# Recognizing the delta subunit of mitochondrial ATP synthase

An antibody meeting this site on *Neurospora crassa* mitochondrial ATP synthase subunit delta faced aromatic rings, acid-rich helices and exposed loop backbone. Covering nonpolar surface releases water, but burying polar groups is costly unless they find new partners.

Target: AEAVADKIKLSLSLPHQAIYKSQDVVQVNIPAVSGEMGVLANHVPSIEQLKPGLVEVIEESGSNKQYFLSGGFAVVQPGSKLSINAVEGYALEDFSAEAVRAQIAEAQKIVSGGGSQQDIAEAQVELEVLESLQAVLK

Starting antibody Fv: VH: QVQLVQSGAEVKKPGASVKVSCKASGYSFINYHMHWVRQAPGQGLEWMGRIFILLGITKYAPRLQDRVTMTRDTSTSTVYMELSSLRSEDTAVYYCARLDYFGINYWGQGTTVTVSS VL: DVVMTQSPLSLPVTLGQPASISCKSSQSLLDSNGINLLNWFQQRPGQSPRRLIYWGSNRASGVPDRFSGSGSGTDFTLKISRVEAEDVGVYYCMQNLGGSYTFGQGTRLEIK

Backbone model:
Amino acid sequence: AEAVADKIKLSLSLPHQAIYKSQDVVQVNIPAVSGEMGVLANHVPSIEQLKPGLVEVIEESGSNKQYFLSGGFAVVQPGSKLSINAVEGYALEDFSAEAVRAQIAEAQKIVSGGGSQQDIAEAQVELEVLESLQAVLK
Amino acid sequence: QVQLVQSGAEVKKPGASVKVSCKASGYSFINYHMHWVRQAPGQGLEWMGRIFILLGITKYAPRLQDRVTMTRDTSTSTVYMELSSLRSEDTAVYYCARLDYFGINYWGQGTTVTVSS
Amino acid sequence: DVVMTQSPLSLPVTLGQPASISCKSSQSLLDSNGINLLNWFQQRPGQSPRRLIYWGSNRASGVPDRFSGSGSGTDFTLKISRVEAEDVGVYYCMQNLGGSYTFGQGTRLEIK
């Protein structure tokens, strides 16, 4: 009998739509708070909090779909099932590299001493997110 | 072209709330800030606050922070500003405006809010 | 709070003559990179404001070269080298230090 490659059954839900509904995919890369992780078939069960960052879905066709999530949770279940429920999420195509660069420049001004401690902390959160986007939009 | 189109004029009584919308088009909505600025009749401009669209993080002017709420709906590219406990001094034209690298650059057409008894 | 003070508040000018508007801030607007976080806006009668100058002295796209900004730290000036009829309106300075913004009171420019 020919060996069949195991697949992950992915459910990826955003607040306004489900992008994947229990669909077979090859691999999903997620930005877990514990570290970047790749989920393949037979991954150990886990519950992961997501930080703002890129989720990559490698489909059976070989295509790579990329989504930016602002947070959420990923649950890896027995039986090669992965459920991701995002707080907010966007296709990478919705971003402009020029806009991201402009916003990074603004956030950097604040971080470098342009305000109160609260202003700097908020700008650092924005900067972290924007820099992760910049890294993937090139 | 960048366009910011705001909702129509409102007449409100003291103590009520108003919610003004600003629909954006012609640019990548989700990775810019949107600012709100108001102008009372015969008076200057007053910055009210801003929202970072991607994360929904807000910063409000201290004078207004207990009464203003800014939200957005990324599916419709629309930003909202809600001002509660309205007073006659809140009578003004309310503008949404987009931040770019060099500061605030694009402005909506303005929404007149009149607070009268 | 950063307070922005403009002078004069009313500026009647003869067509073709220069105009000068002062803006003073209660704190230095010079950031750690040497950039002045100061903008100038023009609001023509019945219109939304538009940006004229950013970073103290840089003209925004499409702004005629008769407008110029100067100054640093706490003292800034907007100059119009030759006033034209379309320059009638109210001019505001604005600071964006630290993520909170404040405007000056405005200077009404009129043709006398």

All structures and binding outcomes here were computed, not measured. Binder residues carry HC (heavy chain) or LC (light chain), and unprefixed residues belong to the target. Numbering is sequential along each chain. At each step, a script applied several swaps to the running best.

## Step 1: HC I to L at position 30, L to Y at 55, G to Y at 103; LC N to E at 96

This variant ranked far worse than the start. HC I30 had rested against Y90, D94 and F95, and HC L55 against V129. No reliable pose emerged afterward, so the contacts could not identify a culprit.

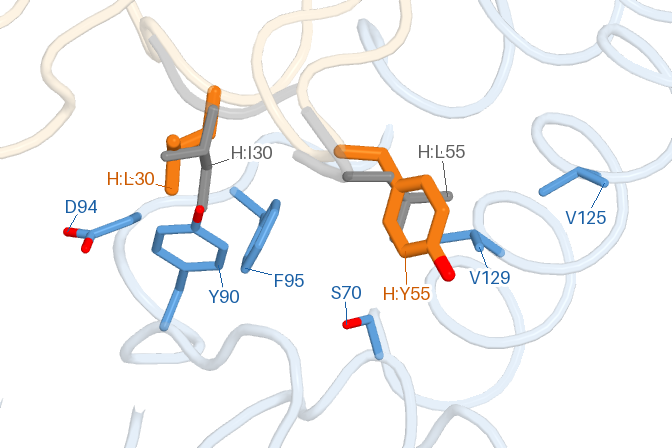
The HC 30 and 55 swaps are shown with Y90, F95 and V129, old side chains in gray, new ones in orange and target residues in blue. These views use one predicted model apiece and draw its polar contacts as dashes; the discussion ignores those that don't recur across predictions.

## Step 2: HC Y to R at position 27, S to G at 28, N to V at 31; LC N to D at 96

Predicted affinity rose, and this became the running best. HC V31 gave up asparagine's hydrogen bond to the S96 backbone but extended its packing beyond F95 and A99 to V100, Q103 and L130, a largely nonpolar patch that plausibly suited valine.

HC G28 lost serine's bond to the D94 backbone, while HC R27 reached the backbone of E93 and F95, where tyrosine had made no steady contact. LC D96 turned a glancing contact with K109 into a salt bridge, albeit near the like-charged E106. No swap could be credited alone.

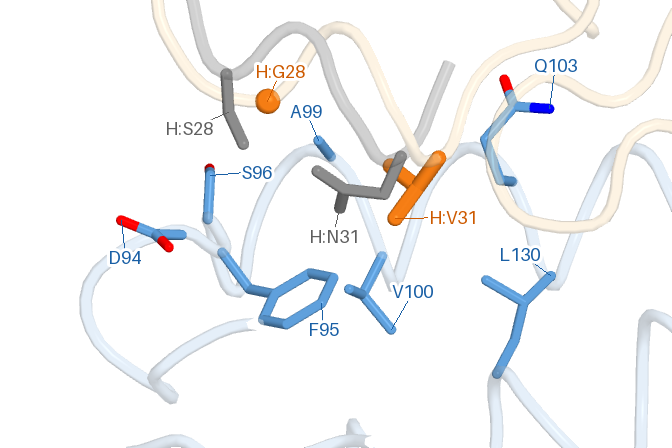
The HC 28 and 31 swaps appear with D94, F95, A99 and V100.

## Step 3: HC R to V at position 27, Y to L at 32; LC D to L at 31, L to S at 97

The ranking barely moved, and the running best stayed. HC V27 traded arginine's hydrogen bonds for packing on S96, HC L32 lost tyrosine's packing on A99 and Q103, and LC L31 settled against S112. Gains and losses may have cancelled.

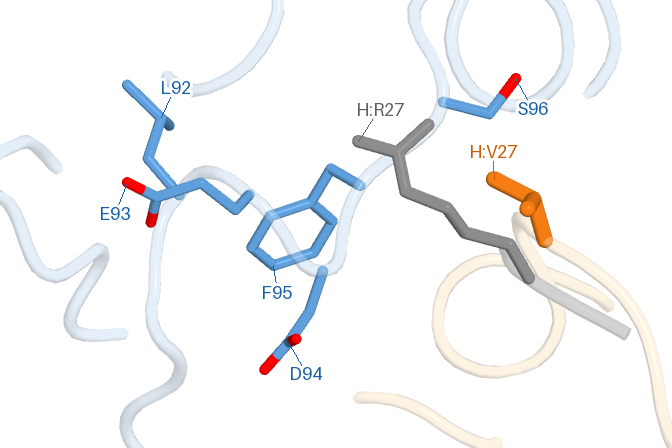
The HC 27 swap is drawn with E93, F95 and S96.

## Step 4: HC I to T at position 30, V to K at 31; LC D to T at 31, G to I at 99

Predicted affinity fell sharply, and the binder could not be placed with confidence. HC I30 and HC V31 had both covered F95. A hydroxyl and a charge were probably costly to bury there, although the LC swaps could not be excluded.

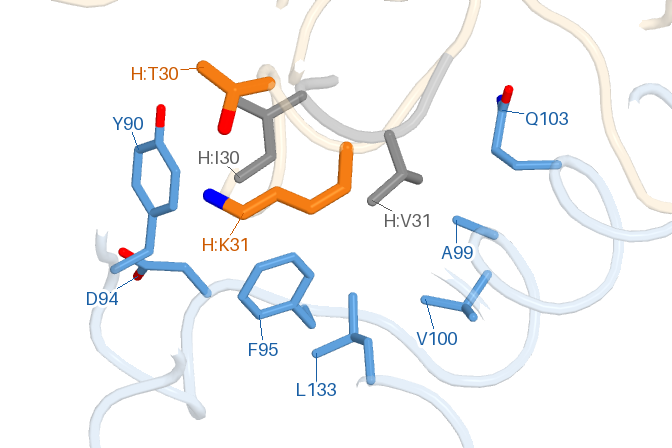
Y90, F95 and V100 accompany the HC 30 and 31 swaps.

## Step 5: HC V to L at position 31, D to E at 100, Y to W at 101, F to I at 102

This design ranked about level and was set aside. HC E100 hydrogen-bonded to Q103, HC W101 added contacts with E106 and K109, and HC I102 met A102. HC L31, however, packed only on F95 and A99, perhaps offsetting the closer engagement of CDR-H3.

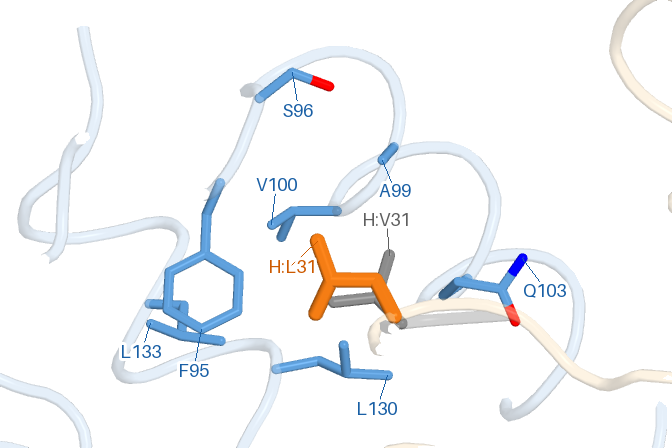
The HC 31 swap appears with F95, A99, V100 and L130.

## Step 6: HC R to Y at position 27, G to S at 28, V to T at 31; LC G to R at 98

Predicted affinity held steady, leaving the running best in place. HC Y27 lost arginine's hydrogen bonds, HC S28 regained the D94 backbone, and LC R98 lay against G113 and G114. HC T31 retained F95, A99 and V100, probably because threonine shares valine's branched shape.

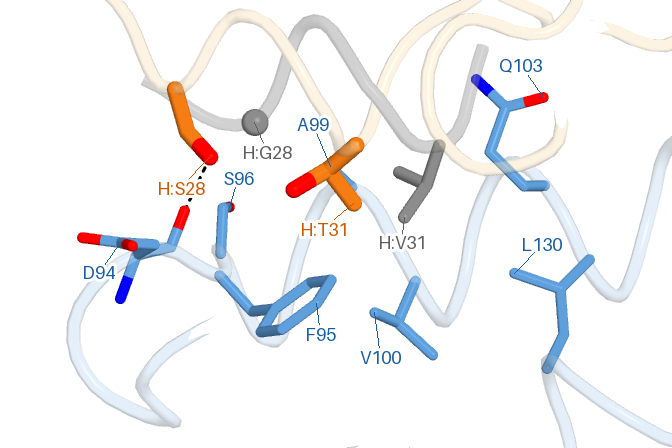
The HC 28 and 31 swaps are shown with D94, F95 and V100.

## Step 7: HC R to Y at position 27, V to L at 31; LC D to H at 31, G to T at 99

These swaps left the ranking essentially unchanged and were not kept. Replacing residues that had only grazed the target, LC H31 hydrogen-bonded to the backbone of K109 and G113, and LC T99 to D119. Against that, the HC R27 bonds and the salt bridge from HC R72 to E88 disappeared.

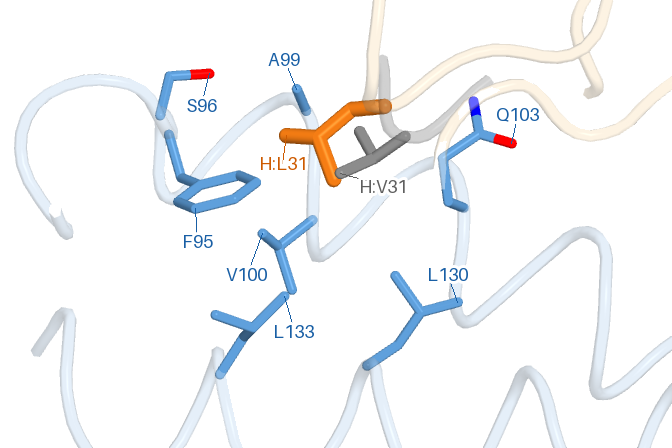
F95, A99 and V100 are drawn with the HC 31 swap.

## Step 8: HC L to S at position 54; LC N to H at 33, D to Q at 96, G to Y at 98

The result ranked far worse and had no dependable pose. HC L54 had nestled among F68, Y90 and F95, rings that a small, polar serine would cover poorly. LC Q96 also lacked the charge that had paired with K109. Either loss could have mattered.

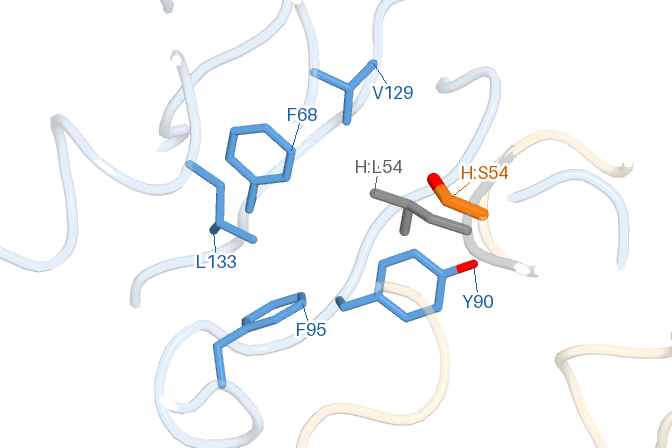
The HC 54 swap appears with F68, Y90 and F95.

## Step 9: HC H to D at position 33, L to F at 54; LC S to F at 32, L to F at 37

This combination ranked better and became the running best. HC F54 kept leucine's aromatic neighbors and added S70, E88 and V129, suggesting that a ring filled the space more completely.

HC D33 exchanged histidine's hydrogen bond to E126 for bonds to Q103, despite lying near the acidic E106 and E126. LC F32 replaced a backbone bond to S112 with packing, and LC F37 stayed against K109. The gain belonged to the whole set.

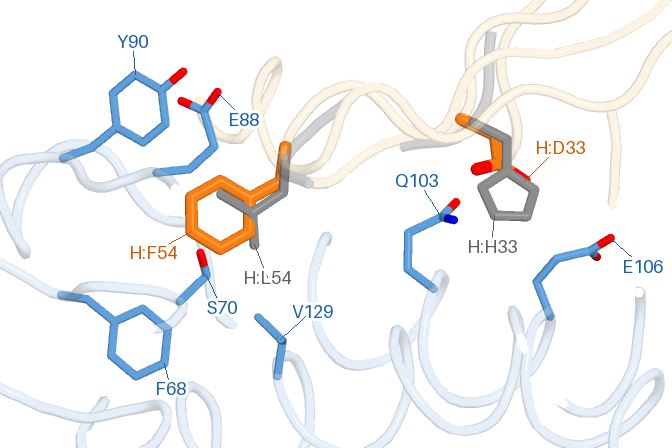
The HC 33 and 54 swaps are drawn with F68, Y90, Q103 and V129.

## Step 10: HC G to D at position 56, Y to L at 101; LC G to K at 98, G to I at 99

Predicted affinity scarcely changed, so the running best stood. LC K98 hydrogen-bonded to the G113 backbone, and LC I99 added packing on D119. HC L101 merely brushed the target's R101 and A105, where tyrosine had packed, and HC D56 made no steady contact.

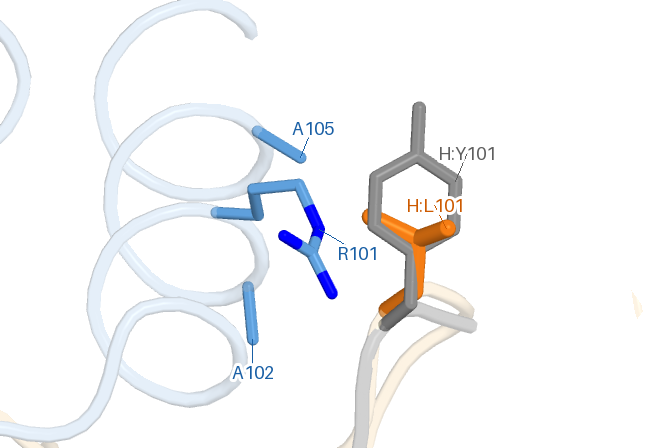
The HC 101 swap is shown with target residues R101, A102 and A105.

## Step 11: HC R to K at position 27, I to L at 30, D to Q at 33; LC G to I at 98

Predicted affinity fell. HC K27 kept the charge but not the bonds to E93 and F95, perhaps because lysine lacks arginine's broad array of donors. HC Q33 retained only part of the bonding to Q103, and HC R50 lost its salt bridge to E126. HC L30 still covered Y90 and F95.

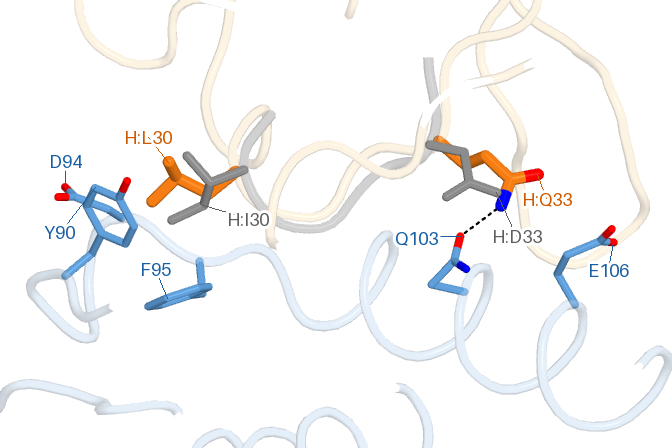
Y90, F95 and Q103 accompany the HC 30 and 33 swaps.

## Step 12: HC Y to G at position 32, G to D at 56; LC G to K at 98, G to I at 99

The design ranked slightly better and was carried forward. LC K98 again bonded to the G113 backbone, and LC I99 again met D119. HC G32 surrendered tyrosine's packing on A99 and Q103, while HC F52 picked up Q103. The edge over step 10 presumably came from keeping HC Y101, trimming HC Y32, or both.

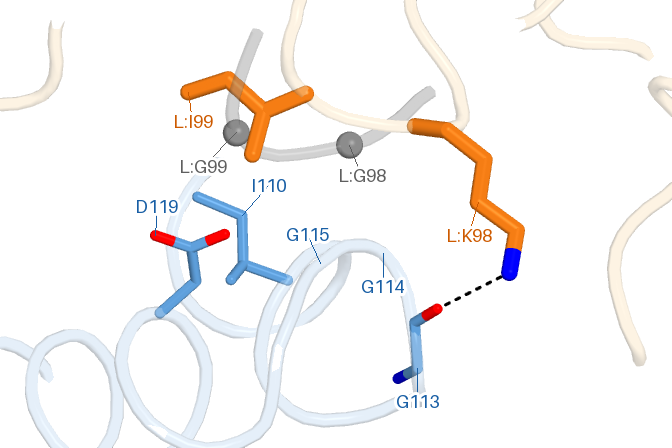
The LC 98 and 99 swaps appear with G113, G114 and D119.

## Step 13: HC I to Y at position 30, V to H at 31, R to N at 50, F to K at 52

A steep fall in predicted affinity followed, with no trustworthy pose. Bulkier, more polar residues replaced the compact pair on F95. HC N50 could not reproduce the salt bridge to E126, and HC K52 put a charge where a ring had covered L130. Any of these might have contributed.

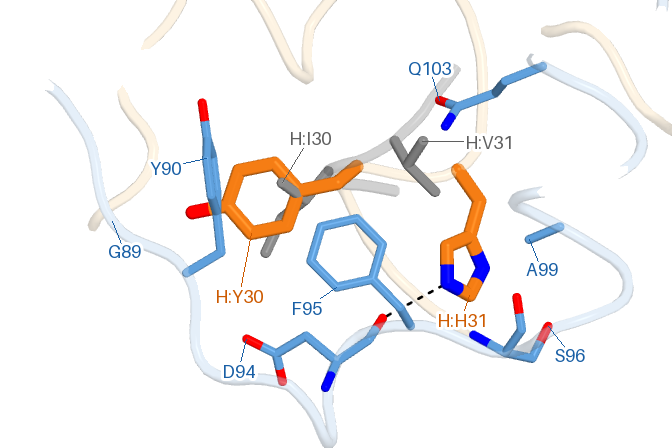
The HC 30 and 31 swaps are drawn with Y90, F95 and A99.

## Step 14: HC R to Y at position 27, G to Q at 28, I to L at 30, L to S at 99

This variant ranked worse. HC Y27 abandoned the bonds to E93 and F95, although HC Q28 reached the backbone of F95 and S96. HC S99 lost leucine's packing on E106, and HC D33 loosened its hold on Q103. Since HC Y27 had been tolerated earlier, these helix contacts seemed likelier causes.

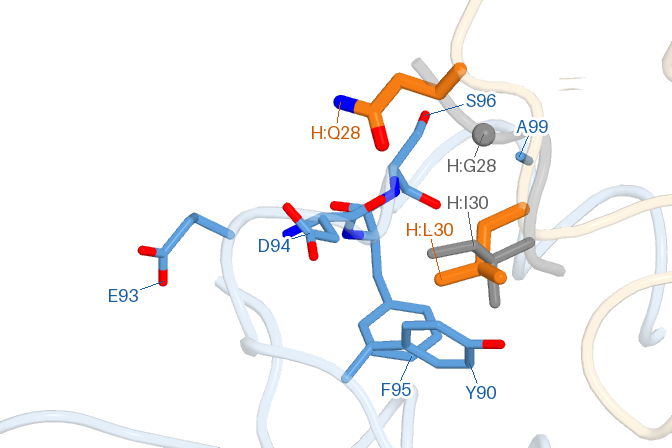
The HC 28 and 30 swaps appear with Y90, F95 and S96.

## Step 15: HC L to K at position 99, Y to L at 101; LC K to N at 98, Y to R at 101

The ranking stayed about even, and the swaps were dropped. HC K99 preserved packing on E106 and bonded to the A102 backbone, while LC N98 lost the bond to G113. LC R101 replaced tyrosine's hydrogen bonds to E106 and K109 with a salt bridge to E106, possibly offset by repulsion from K109.

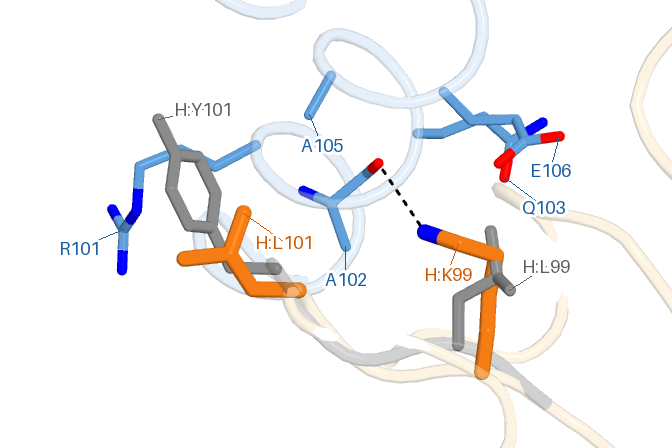
A102, A105 and E106 are shown with the HC 99 and 101 swaps.

## Step 16: HC D to N at position 33, F to K at 54, L to T at 99; LC L to R at 97

Predicted affinity fell greatly, and the pose became uncertain. Lysine was a plausible cause, since it placed a charge where HC F54 had packed among F68, Y90 and F95. The accompanying swaps also altered partners of Q103 and E106, so the blame could not be isolated.

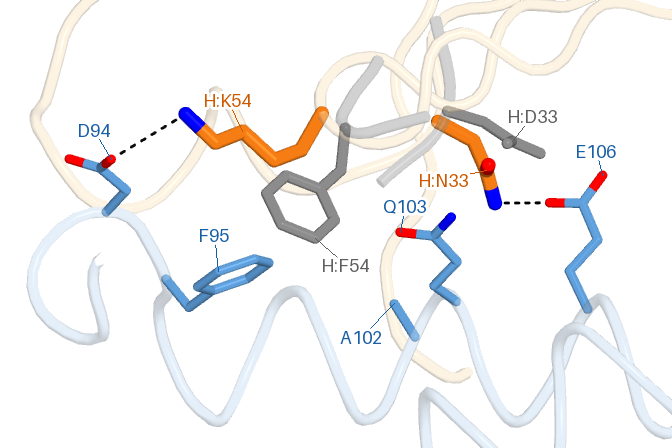
The HC 33 and 54 swaps appear with F95, Q103 and E106, the old binder overlaid on the new pose.

## What the target wanted

The best design came from step 12, retained the swaps of steps 2 and 9, and ranked far better than the start, with a confidently predicted interface.

Final design: VH: QVQLVQSGAEVKKPGASVKVSCKASGRGFIVGDMHWVRQAPGQGLEWMGRIFIFLDITKYAPRLQDRVTMTRDTSTSTVYMELSSLRSEDTAVYYCARLDYFGINYWGQGTTVTVSS VL: DVVMTQSPLSLPVTLGQPASISCKSSQSLLDFNGINFLNWFQQRPGQSPRRLIYWGSNRASGVPDRFSGSGSGTDFTLKISRVEAEDVGVYYCMQDLKISYTFGQGTRLEIK

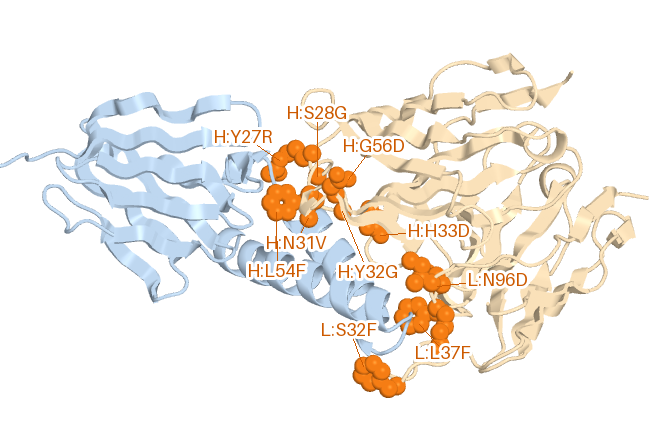
The whole final complex shows the target in pale blue, the binder in pale orange and side chains differing from the start as orange spheres.

The predictions favored nonpolar cover for the patch around F68, Y90 and F95: an aromatic ring at HC 54 and compact, branched side chains at HC 30 and 31, with HC F52 against L130.

Around that core, they favored hydrogen bonds from HC R27 and LC K98 to loop backbone and from HC D33 to Q103, though the first two proved replaceable alongside other swaps. Salt bridges joined HC R50 to E126, HC K59 to D119, HC R72 to E88 and LC D96 to K109. A long side chain at HC 99 covered E106.

The combinations to avoid were those that put lysine at HC 31, 52 or 54, or serine at HC 54, all of which ranked far worse. Extra peripheral contacts often left predicted affinity unchanged when others were lost in exchange.